# Swapping residues in an antibody Fv against a DUF2492 protein

The target was a DUF2492 family protein from Vibrionaceae: MKQDIHGHVVLNILIDSKEPLPRAQLEEKIESEFGSEVCFHTCSQQDLTLAELLDFLLSKKKIVATEEGLTANPERMCHH

The starting binder was an antibody Fv: VH: EVQLVQSGAEVKKPGSSVKVSCKASGGTFRYSEISWVRQAPGQGLEWMGGIFVLFGTTNYAQKFQGRVTITADESTSTAYMELSSLRSEDTAVYYCAREDLASREDGYSWGQGTLVTVSS VL: NFMLTQPHSVSESPGKTVTISCTRSSGSDDDEDLYWYQQRPGSAPTTVIYRYDKRASGVPDRFSGSIDSSSNSASLTISGLKTEDEADYYCQSDDDYGRHSVFGGGTKLTVL

Computed backbone of the complex, before any changes:
């Protein structure tokens, strides 16, 4: 059965990481928890692959890419 | 079809603590976001905090920071909310609500509520 | 650190249409979840709308949700009003990361 995972799960993995998480490690965590048959949704988006979800989150500036990997956007976290 | 059953009503003295339980049946508890919401008599709904069960990640409203603790036990599919240093203004009905983070359907399912009365 | 503002009360006759607004004080048109709940006297809330405009299971299609990003607002519209729709209605929205949440003050709907 294909799981349809809310993008908040990915955001919280990144928020809880003490350091930026390389994309391959994020993919590994997702596969380990949910298997290979997974898609993602957000409030407005459906049927995303992980790559498409990450592109969406980057476009909304909820996450940023660094040389060390992906991390939650600290500017948006400071406004909470 | 997820059902949330909360623990029974409690009467507490000022300065004490209360711990309310919320047992989920149906669905996959591990992928739950459990929120705790209270409603004082004649008042609106007030978010207290929540937990992402998968990671144990908790978040609390600033008003309750330092007084509220939210936990979850996957082995019993039960979430808990403990509120300490109780005062009379903490008299309210306390609700748990659950959203399935591994489904694009459904909003929150709500527990039946737990009345906590704080009186001297 | 944001607020959701709803009218304190609205009223309308059976068979008519009512719209309840929910306006965010600050923030953005980011992809945050927004919910609408119905609460009848003495009962727990029940979900009417999730993800801005999706009806929860069992909710009649005369209930609908909409969003106006230009005014930072969302609306719950109830057409064909029935006396059983008389209840308190709350909106709820999350912050950018889905970690903190806020409820609106609630709207009492009276069906005259």
């Amino acid at each position: 059965m294909k799981q349809d995972i809310h993008g908040h799960v990915v955001l919280n993995i990144l928020i809880d990481s003490k350091e930026p998480l390389p994309r391959a490690q994020l993919e590994e965590k997702i596969e380990s928890e949910f298997g290979s048959e997974v898609c993602f949704h957000t409030c407005s988006q459906q049927d995303l692959t992980l790559a498409e979800l990450l592109d969406f989150l980057l476009s909304k500036k909820k996450i940023v890419a660094t040389e060390e990997g992906l991390t939650a956007n600290p500017e948006r976290m400071c406004h909470h | 079809e997820v059902q949330l059953v909360q623990s029974g009503a409690e009467v507490k003295k000022p300065g004490s603590s209360v711990k309310v339980s919320c047992k989920a049946s149906g669905g996959t508890f591990r992928y739950s976001e459990i929120s705790w919401v209270r409603q004082a008599p004649g008042q609106g709904l007030e978010w207290m905090g929540g937990i992402f069960v998968l990671f144990g990640t908790t978040n609390y409203a600033q008003k309750f920071q330092g007084r509220v603790t939210i936990t979850a036990d996957e082995s019993t599919s039960t979430a808990y909310m403990e509120l300490s240093s109780l005062r009379s203004e903490d008299t309210a009905v306390y609700y748990c609500a659950r959203e399935d983070l591994a489904s694009r359907e459904d909003g929150y399912s709500w527990g039946q509520g737990t009345l906590v009365t704080v009186s001297s | 650190n944001f607020m959701l503002t709803q009218p304190h009360s609205v009223s309308e006759s059976p068979g008519k249409t009512v719209t309840i607004s929910c306006t965010r004080s600050s923030g953005s048109d980011d992809d945050e979840d927004l919910y609408w709940y119905q609460q009848r006297p003495g009962s727990a809330p029940t979900t009417v709308i999730y993800r801005y405009d999706k009806r929860a299971s069992g909710v009649p299609d005369r209930f609908s949700g909409s969003i106006d990003s230009s005014s930072n607002s969302a609306s719950l519209t109830i057409s064909g009003l029935k006396t059983e729709d008389e209840a308190d209605y709350y909106c709820q929205s999350d912050d950018d990361y889905g970690r903190h949440s806020v409820f609106g003050g609630g709207t009492k709907l009276t069906v005259l």

The site included a strand carrying target Asp4 and His6, a helical face from His8 to Asp16, and the stretch from His41 to Gln46. Target Glu33, Phe34, Lys62, Arg76 and Met77 offered further contacts.

Binder residues are marked VH or VL, and unmarked residues belong to the target. Numbering is sequential along each chain. Every structure and binding outcome here was computed rather than measured.

## Candidate 1: VH F52N, VL D31S and VL D95L

VH Phe52 lay against His8 and Asn12, VL Asp31 hydrogen-bonded to Thr42 and Ser44, and VL Asp95 to His80. With these swaps present, the binder's hold was predicted to loosen greatly. No reliable pose emerged to show which mattered.

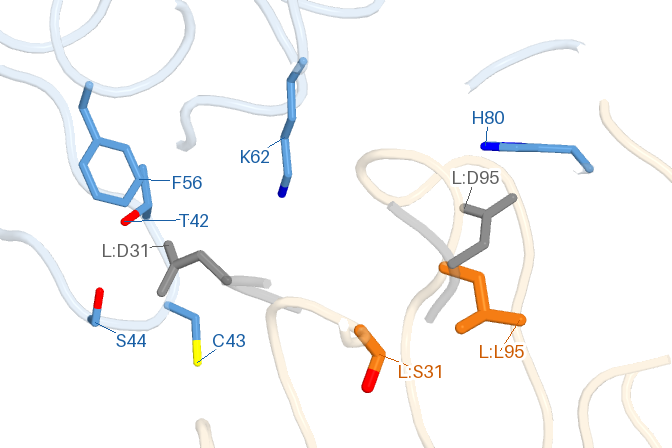
VL D31S and D95L are overlaid on the earlier pose (old side chains gray, new orange), with target Thr42, Ser44 and His80 in blue. Throughout, dashed lines are the polar contacts of just the one model drawn; the text goes by what most predictions agree on, which may be fewer bonds.

## Candidate 2: VH S103T

VH Ser103, in CDR-H3, made backbone hydrogen bonds to Asp4 and His41. The variant's modelled grip loosened sharply. Its placement was uncertain, but threonine's branched side chain may have disturbed that backbone pairing.

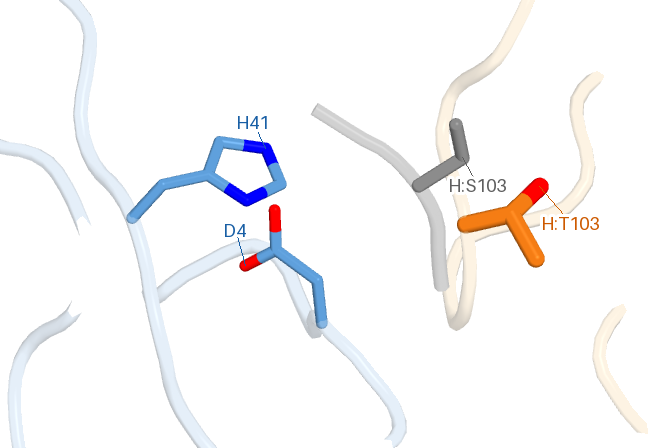
VH S103T is shown with target Asp4 and His41.

## Candidate 3: VH F52Q, VL D30Y and VL D33W

VH Phe52 touched His8 and Asn12, VL Asp30 grazed Lys60, and VL Asp33 hydrogen-bonded to His6. Per the model, binding moved neither clearly up nor down, so the start remained the running best.

VH Gln52 hydrogen-bonded to Asn12, VL Trp33 spread across His6, His8 and His41 through Cys43, and VL Tyr30 found no steady partner. VH Tyr31 lost Glu33, so gains and losses may have cancelled.

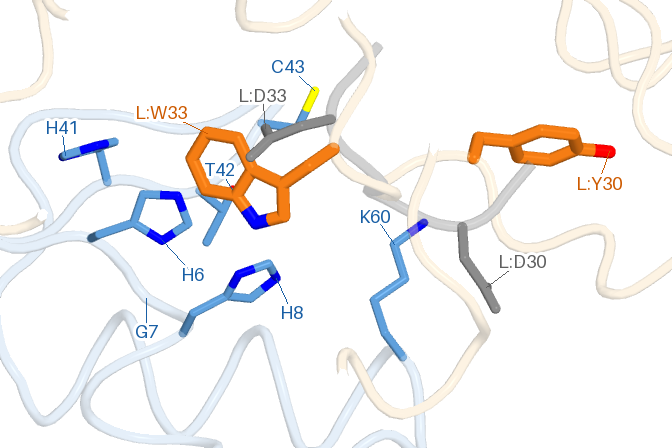
VL D33W and D30Y are shown with target His6, His8, Cys43 and Lys60.

## Candidate 4: VL E32M, G98T and R99Y

VL Glu32 and VL Gly98 brushed Cys43 and His8 respectively, while VL Arg99 hydrogen-bonded to Asn12 and formed a salt bridge with Asp16. The variant was expected to bind less avidly than the running best. Losing that charge pair was a plausible cause, though no dependable structure confirmed it.

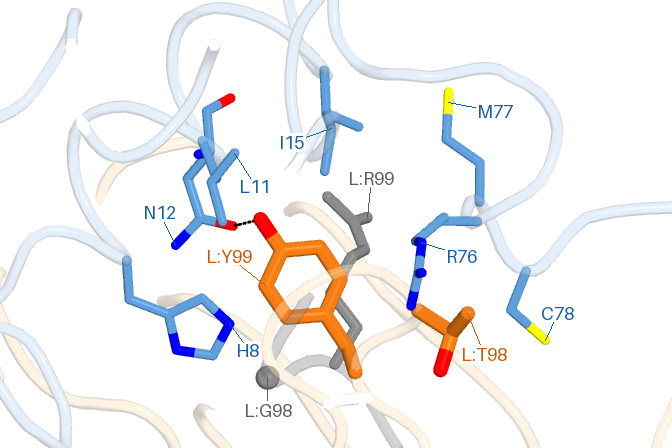
VL R99Y and G98T appear with target His8, Asn12 and Ile15.

## Candidate 5: VH Y31K

VH Tyr31, in CDR-H1, hydrogen-bonded to Glu33 and rested against it and Phe34. Predicted affinity was greatly diminished. The pose was unresolved, but aromatic packing perhaps mattered more than a positive charge near Glu33.

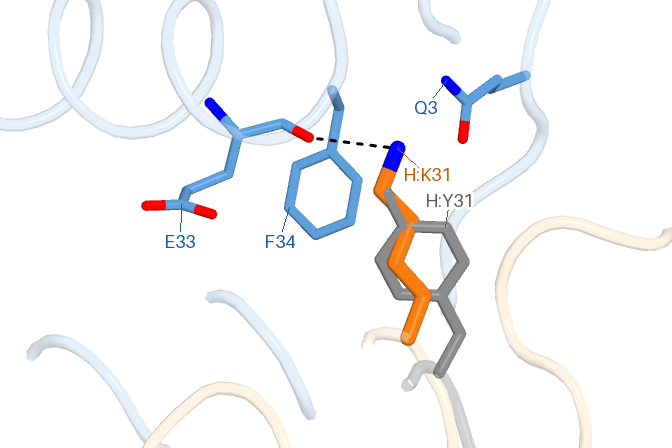
VH Y31K appears with target Gln3, Glu33 and Phe34.

## Candidate 6: VH F52Y, VL D95S and VL Y97F

VH Phe52 met His8 and Asn12, and VL Asp95 met His80. VL Tyr97 nestled among Leu11, Ile15, Arg76, Met77 and His80, hydrogen-bonding to the Asn73 backbone. Given these swaps, the computed hold loosened greatly. Without a trustworthy pose, contacts could not explain why.

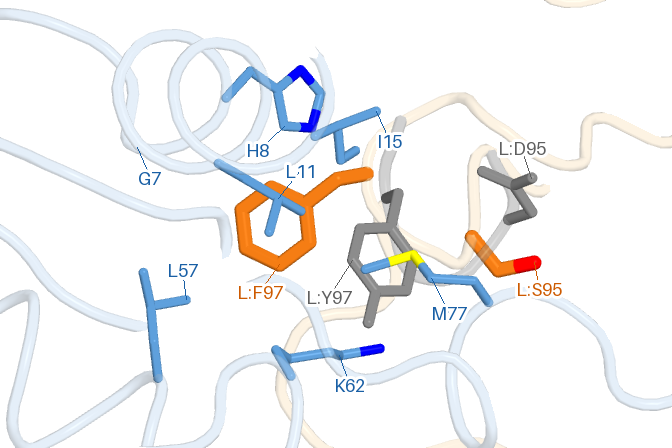
VL Y97F and D95S are drawn with target Leu11, Ile15 and Met77.

## Candidate 7: VH L54I, VL E32T and VL Y97F

VH Leu54 leaned on Glu33, VL Glu32 skimmed Cys43, and VL Tyr97 covered the Leu11 and Ile15 patch. The predicted grip tightened, and all three swaps entered the running best.

VH Ile54 added Phe34, while VL Thr32 stayed peripheral. VL Phe97 gave up Asn73 and His80 but reached Lys62 and Ala72. Better nonpolar packing may have helped, though no swap was isolated.

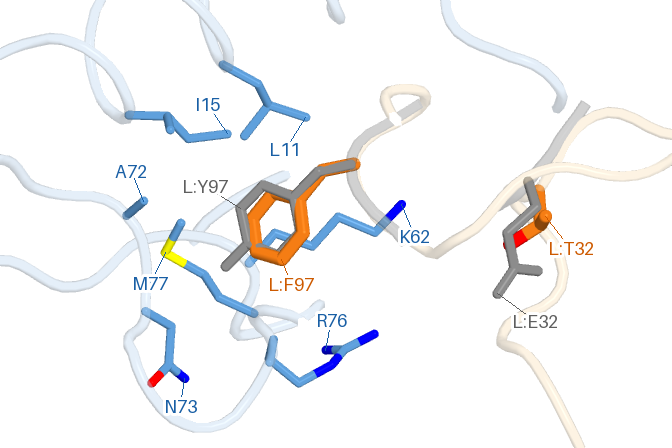
VL Y97F and E32T are drawn with target Leu11, Ile15, Lys62 and Ala72.

## Candidate 8: VL F97S

VL Phe97, in CDR-L3, contacted Leu11, Ile15, Met77 and their neighbours. Per the model, binding moved downward. Serine made a backbone hydrogen bond to Asn12, apparently too little to replace the ring's packing.

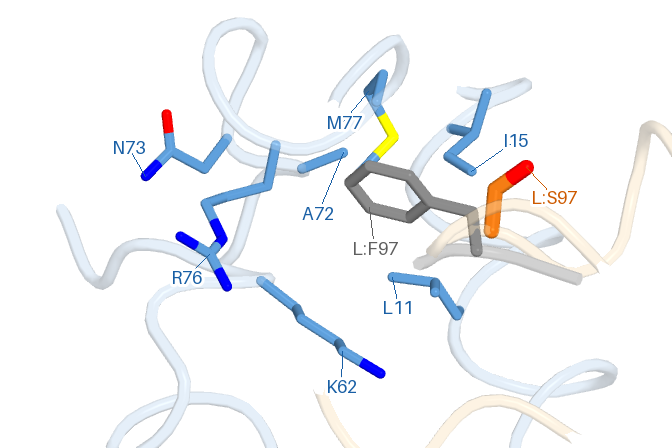
VL F97S is shown with target Leu11, Ile15 and Met77.

## Candidate 9: VL D33E

VL Asp33, in CDR-L1, hydrogen-bonded to His6 and touched Cys43. The variant was predicted to bind more avidly and became the running best. Glutamate kept the same partners, so its contacts did not explain the gain; its extra methylene may have eased the geometry.

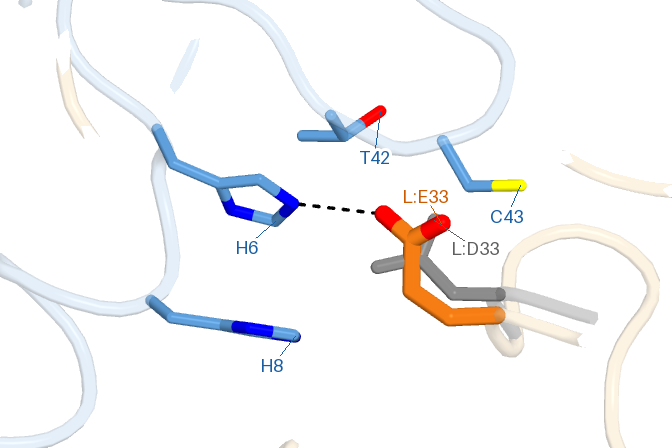
VL D33E is shown with target His6 and Cys43.

## Candidate 10: VH R104Y, VL D30M and VL F97W

VH Arg104 contacted His41 and Gln46, VL Asp30 now paired with Lys60, and VL Phe97 occupied its nonpolar patch. Computed affinity fell far below the running best. No convincing pose formed, leaving the lost salt bridge and tryptophan's bulk among several suspects.

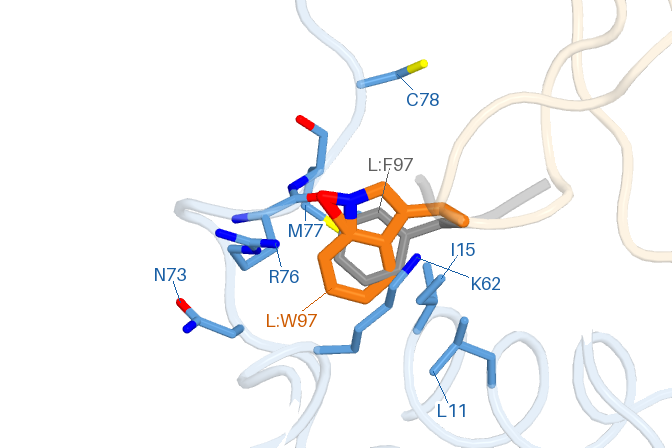
VL F97W appears with target Leu11, Ile15 and Arg76.

## Candidate 11: VL R51L

VL Arg51, in CDR-L2, lay against Cys43 and hydrogen-bonded to its backbone. With leucine present, the hold was predicted to loosen greatly. Packing survived, which implicated the hydrogen bond that leucine's side chain could not supply.

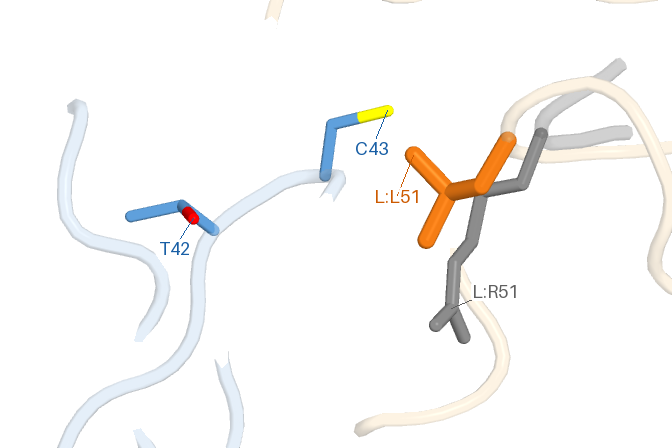
VL R51L appears with target Thr42 and Cys43.

## Candidate 12: VH F52I

VH Phe52, in CDR-H2, spanned His8 and Asn12. The variant's modelled grip loosened. Isoleucine kept only Asn12, suggesting that a flat ring fitted this helical face better than a shorter, branched chain.

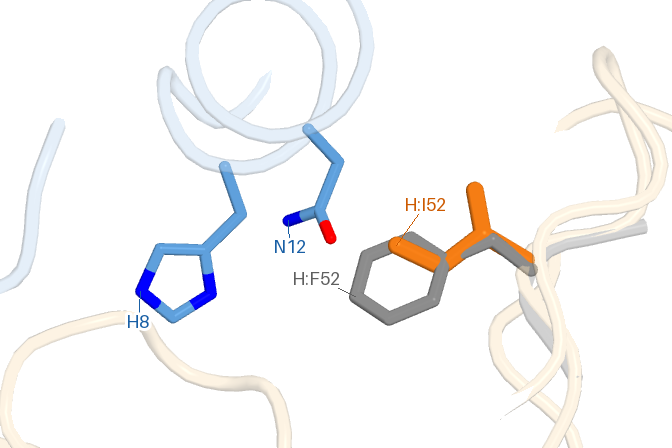
VH F52I is drawn with target His8 and Asn12.

## Candidate 13: VH F52L, VL E33D and VL F97Y

VH Phe52 touched His8 and Asn12, VL Glu33 bonded to His6, and VL Phe97 lay among Leu11, Ile15 and Arg76. Per the model, binding moved steeply downward.

VH Leu52 lost His8, VL Asp33 lost Cys43, and VL Tyr97 lost Arg76. Reversing two retained swaps probably compounded the loss of the VH ring.

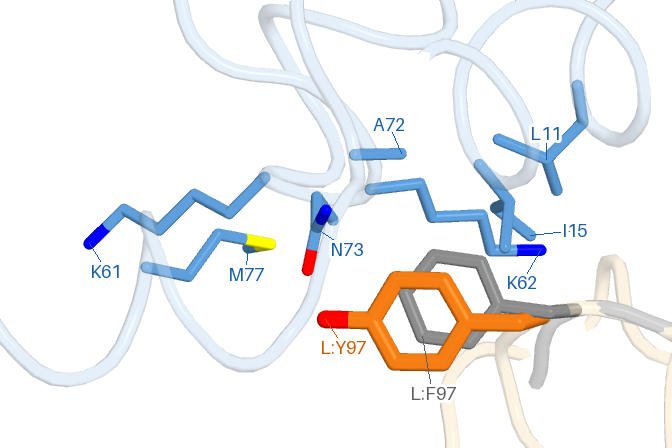
VL F97Y is drawn with target Leu11, Ile15 and Lys62.

## Candidate 14: VL G98F

VL Gly98 hardly reached His8. The variant was expected to bind less avidly than the running best. Phenylalanine added packing against His8 and Leu11, so the cost may have lain in crowding or strain at a position suited to glycine.

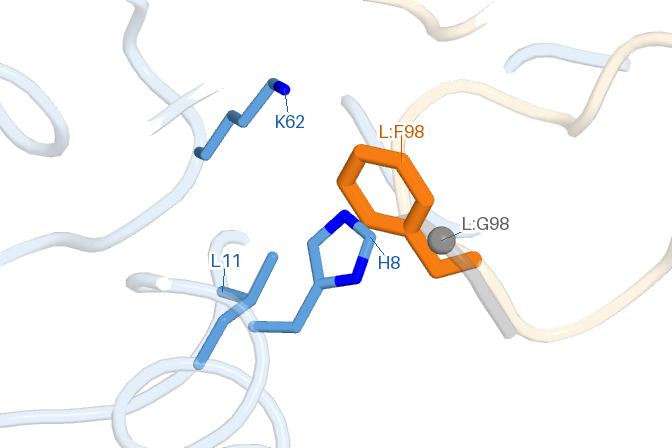
VL G98F is shown with target His8, Leu11 and Lys62.

## Candidate 15: VH Y31M, A102H and R104S

VH Tyr31 contacted Gln3 and Phe34, VH Ala102 grazed Asp4 and Ile5, and VH Arg104 met His41 and Gln46. Predicted affinity was much diminished.

VH Met31 kept only Phe34, and VH Ser104 only His41. A new hydrogen bond from VH His102 to Gln3 apparently could not compensate.

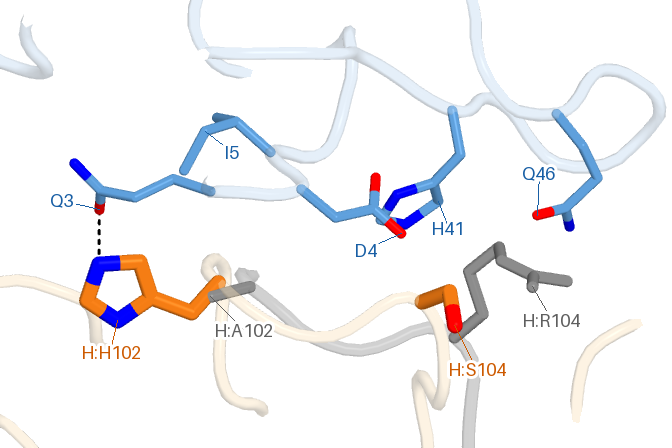
VH R104S and A102H are shown with target Gln3, His41 and Gln46.

## Candidate 16: VH F55M, VH L101R and VL F97Y

VH Phe55 rested on Val9, Ile13 and Lys29, VH Leu101 on His6 and Val9, and VL Phe97 on its usual patch. With these swaps, the computed hold loosened.

VH Met55 traded Val9 for Glu33 and Phe34, VH Arg101 kept only the backbone bond to His6, and VL Tyr97 lost Leu11, Arg76 and Met77. Poorer nonpolar coverage was a likely cause.

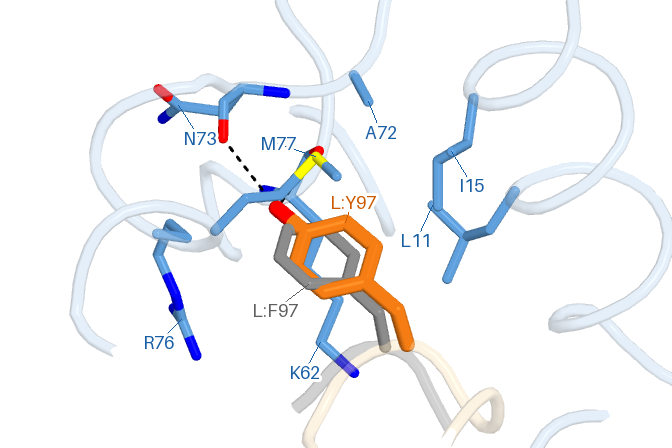
VL F97Y appears with target Leu11, Ile15 and Met77.

## Candidate 17: VH E99R

VH Glu99, in CDR-H3, had no lasting target contact. The predicted grip tightened, and the swap was kept. Arginine hydrogen-bonded to His8, while VH Arg104 gained a salt bridge with Asp47. Longer reach and reversed charge may both have contributed.

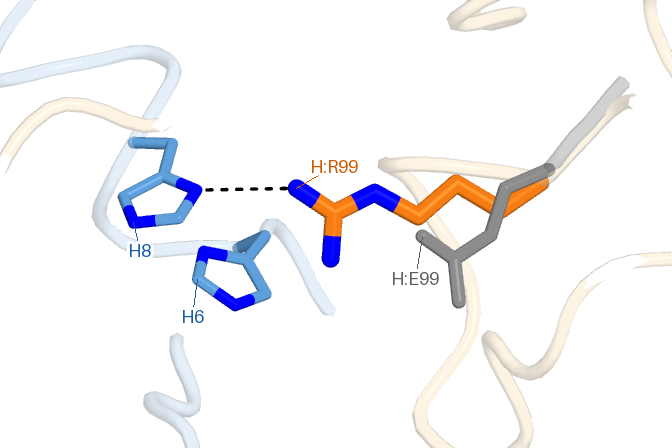
VH E99R appears with target His6 and His8.

## The resulting design and what the target wants

Candidate 17 was the overall best, predicted to bind far better than the start. It carried VH L54I and E99R with VL E32T, D33E and Y97F: VH: EVQLVQSGAEVKKPGSSVKVSCKASGGTFRYSEISWVRQAPGQGLEWMGGIFVIFGTTNYAQKFQGRVTITADESTSTAYMELSSLRSEDTAVYYCARRDLASREDGYSWGQGTLVTVSS VL: NFMLTQPHSVSESPGKTVTISCTRSSGSDDDTELYWYQQRPGSAPTTVIYRYDKRASGVPDRFSGSIDSSSNSASLTISGLKTEDEADYYCQSDDDFGRHSVFGGGTKLTVL

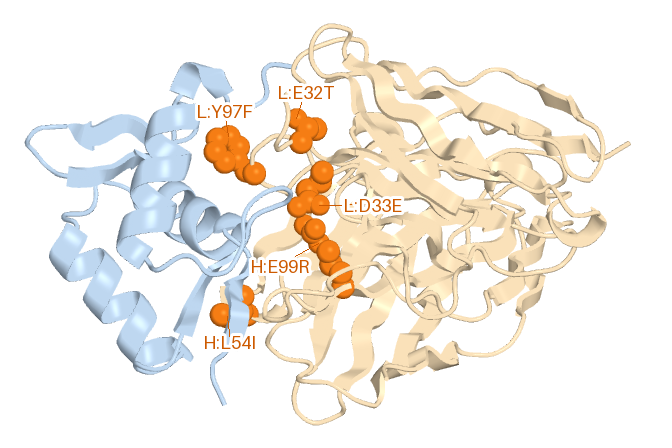
The whole complex shows the target in pale blue, the binder in pale orange and the changed side chains as orange spheres.

The predictions favored aromatic rings at VH 31 against Phe34, VH 52 against Asn12, and VL 97 against Leu11, Ile15 and Met77. They also favored long hydrogen-bonding side chains: VH Arg99 for His8, VL Glu33 for His6, and VL Arg51 for the Cys43 backbone.

Support was less direct for nonpolar residues at VH 54, 55 and 101, and for the charges of VH Arg104, VL Asp31 and VL Arg99, because these changed only in combination.

The predictions argued against lysine at VH 31, isoleucine at VH 52, leucine at VL 51, serine at VL 97, and added bulk at VH Ser103 or VL Gly98. Extra contacts alone did not ensure better predicted binding.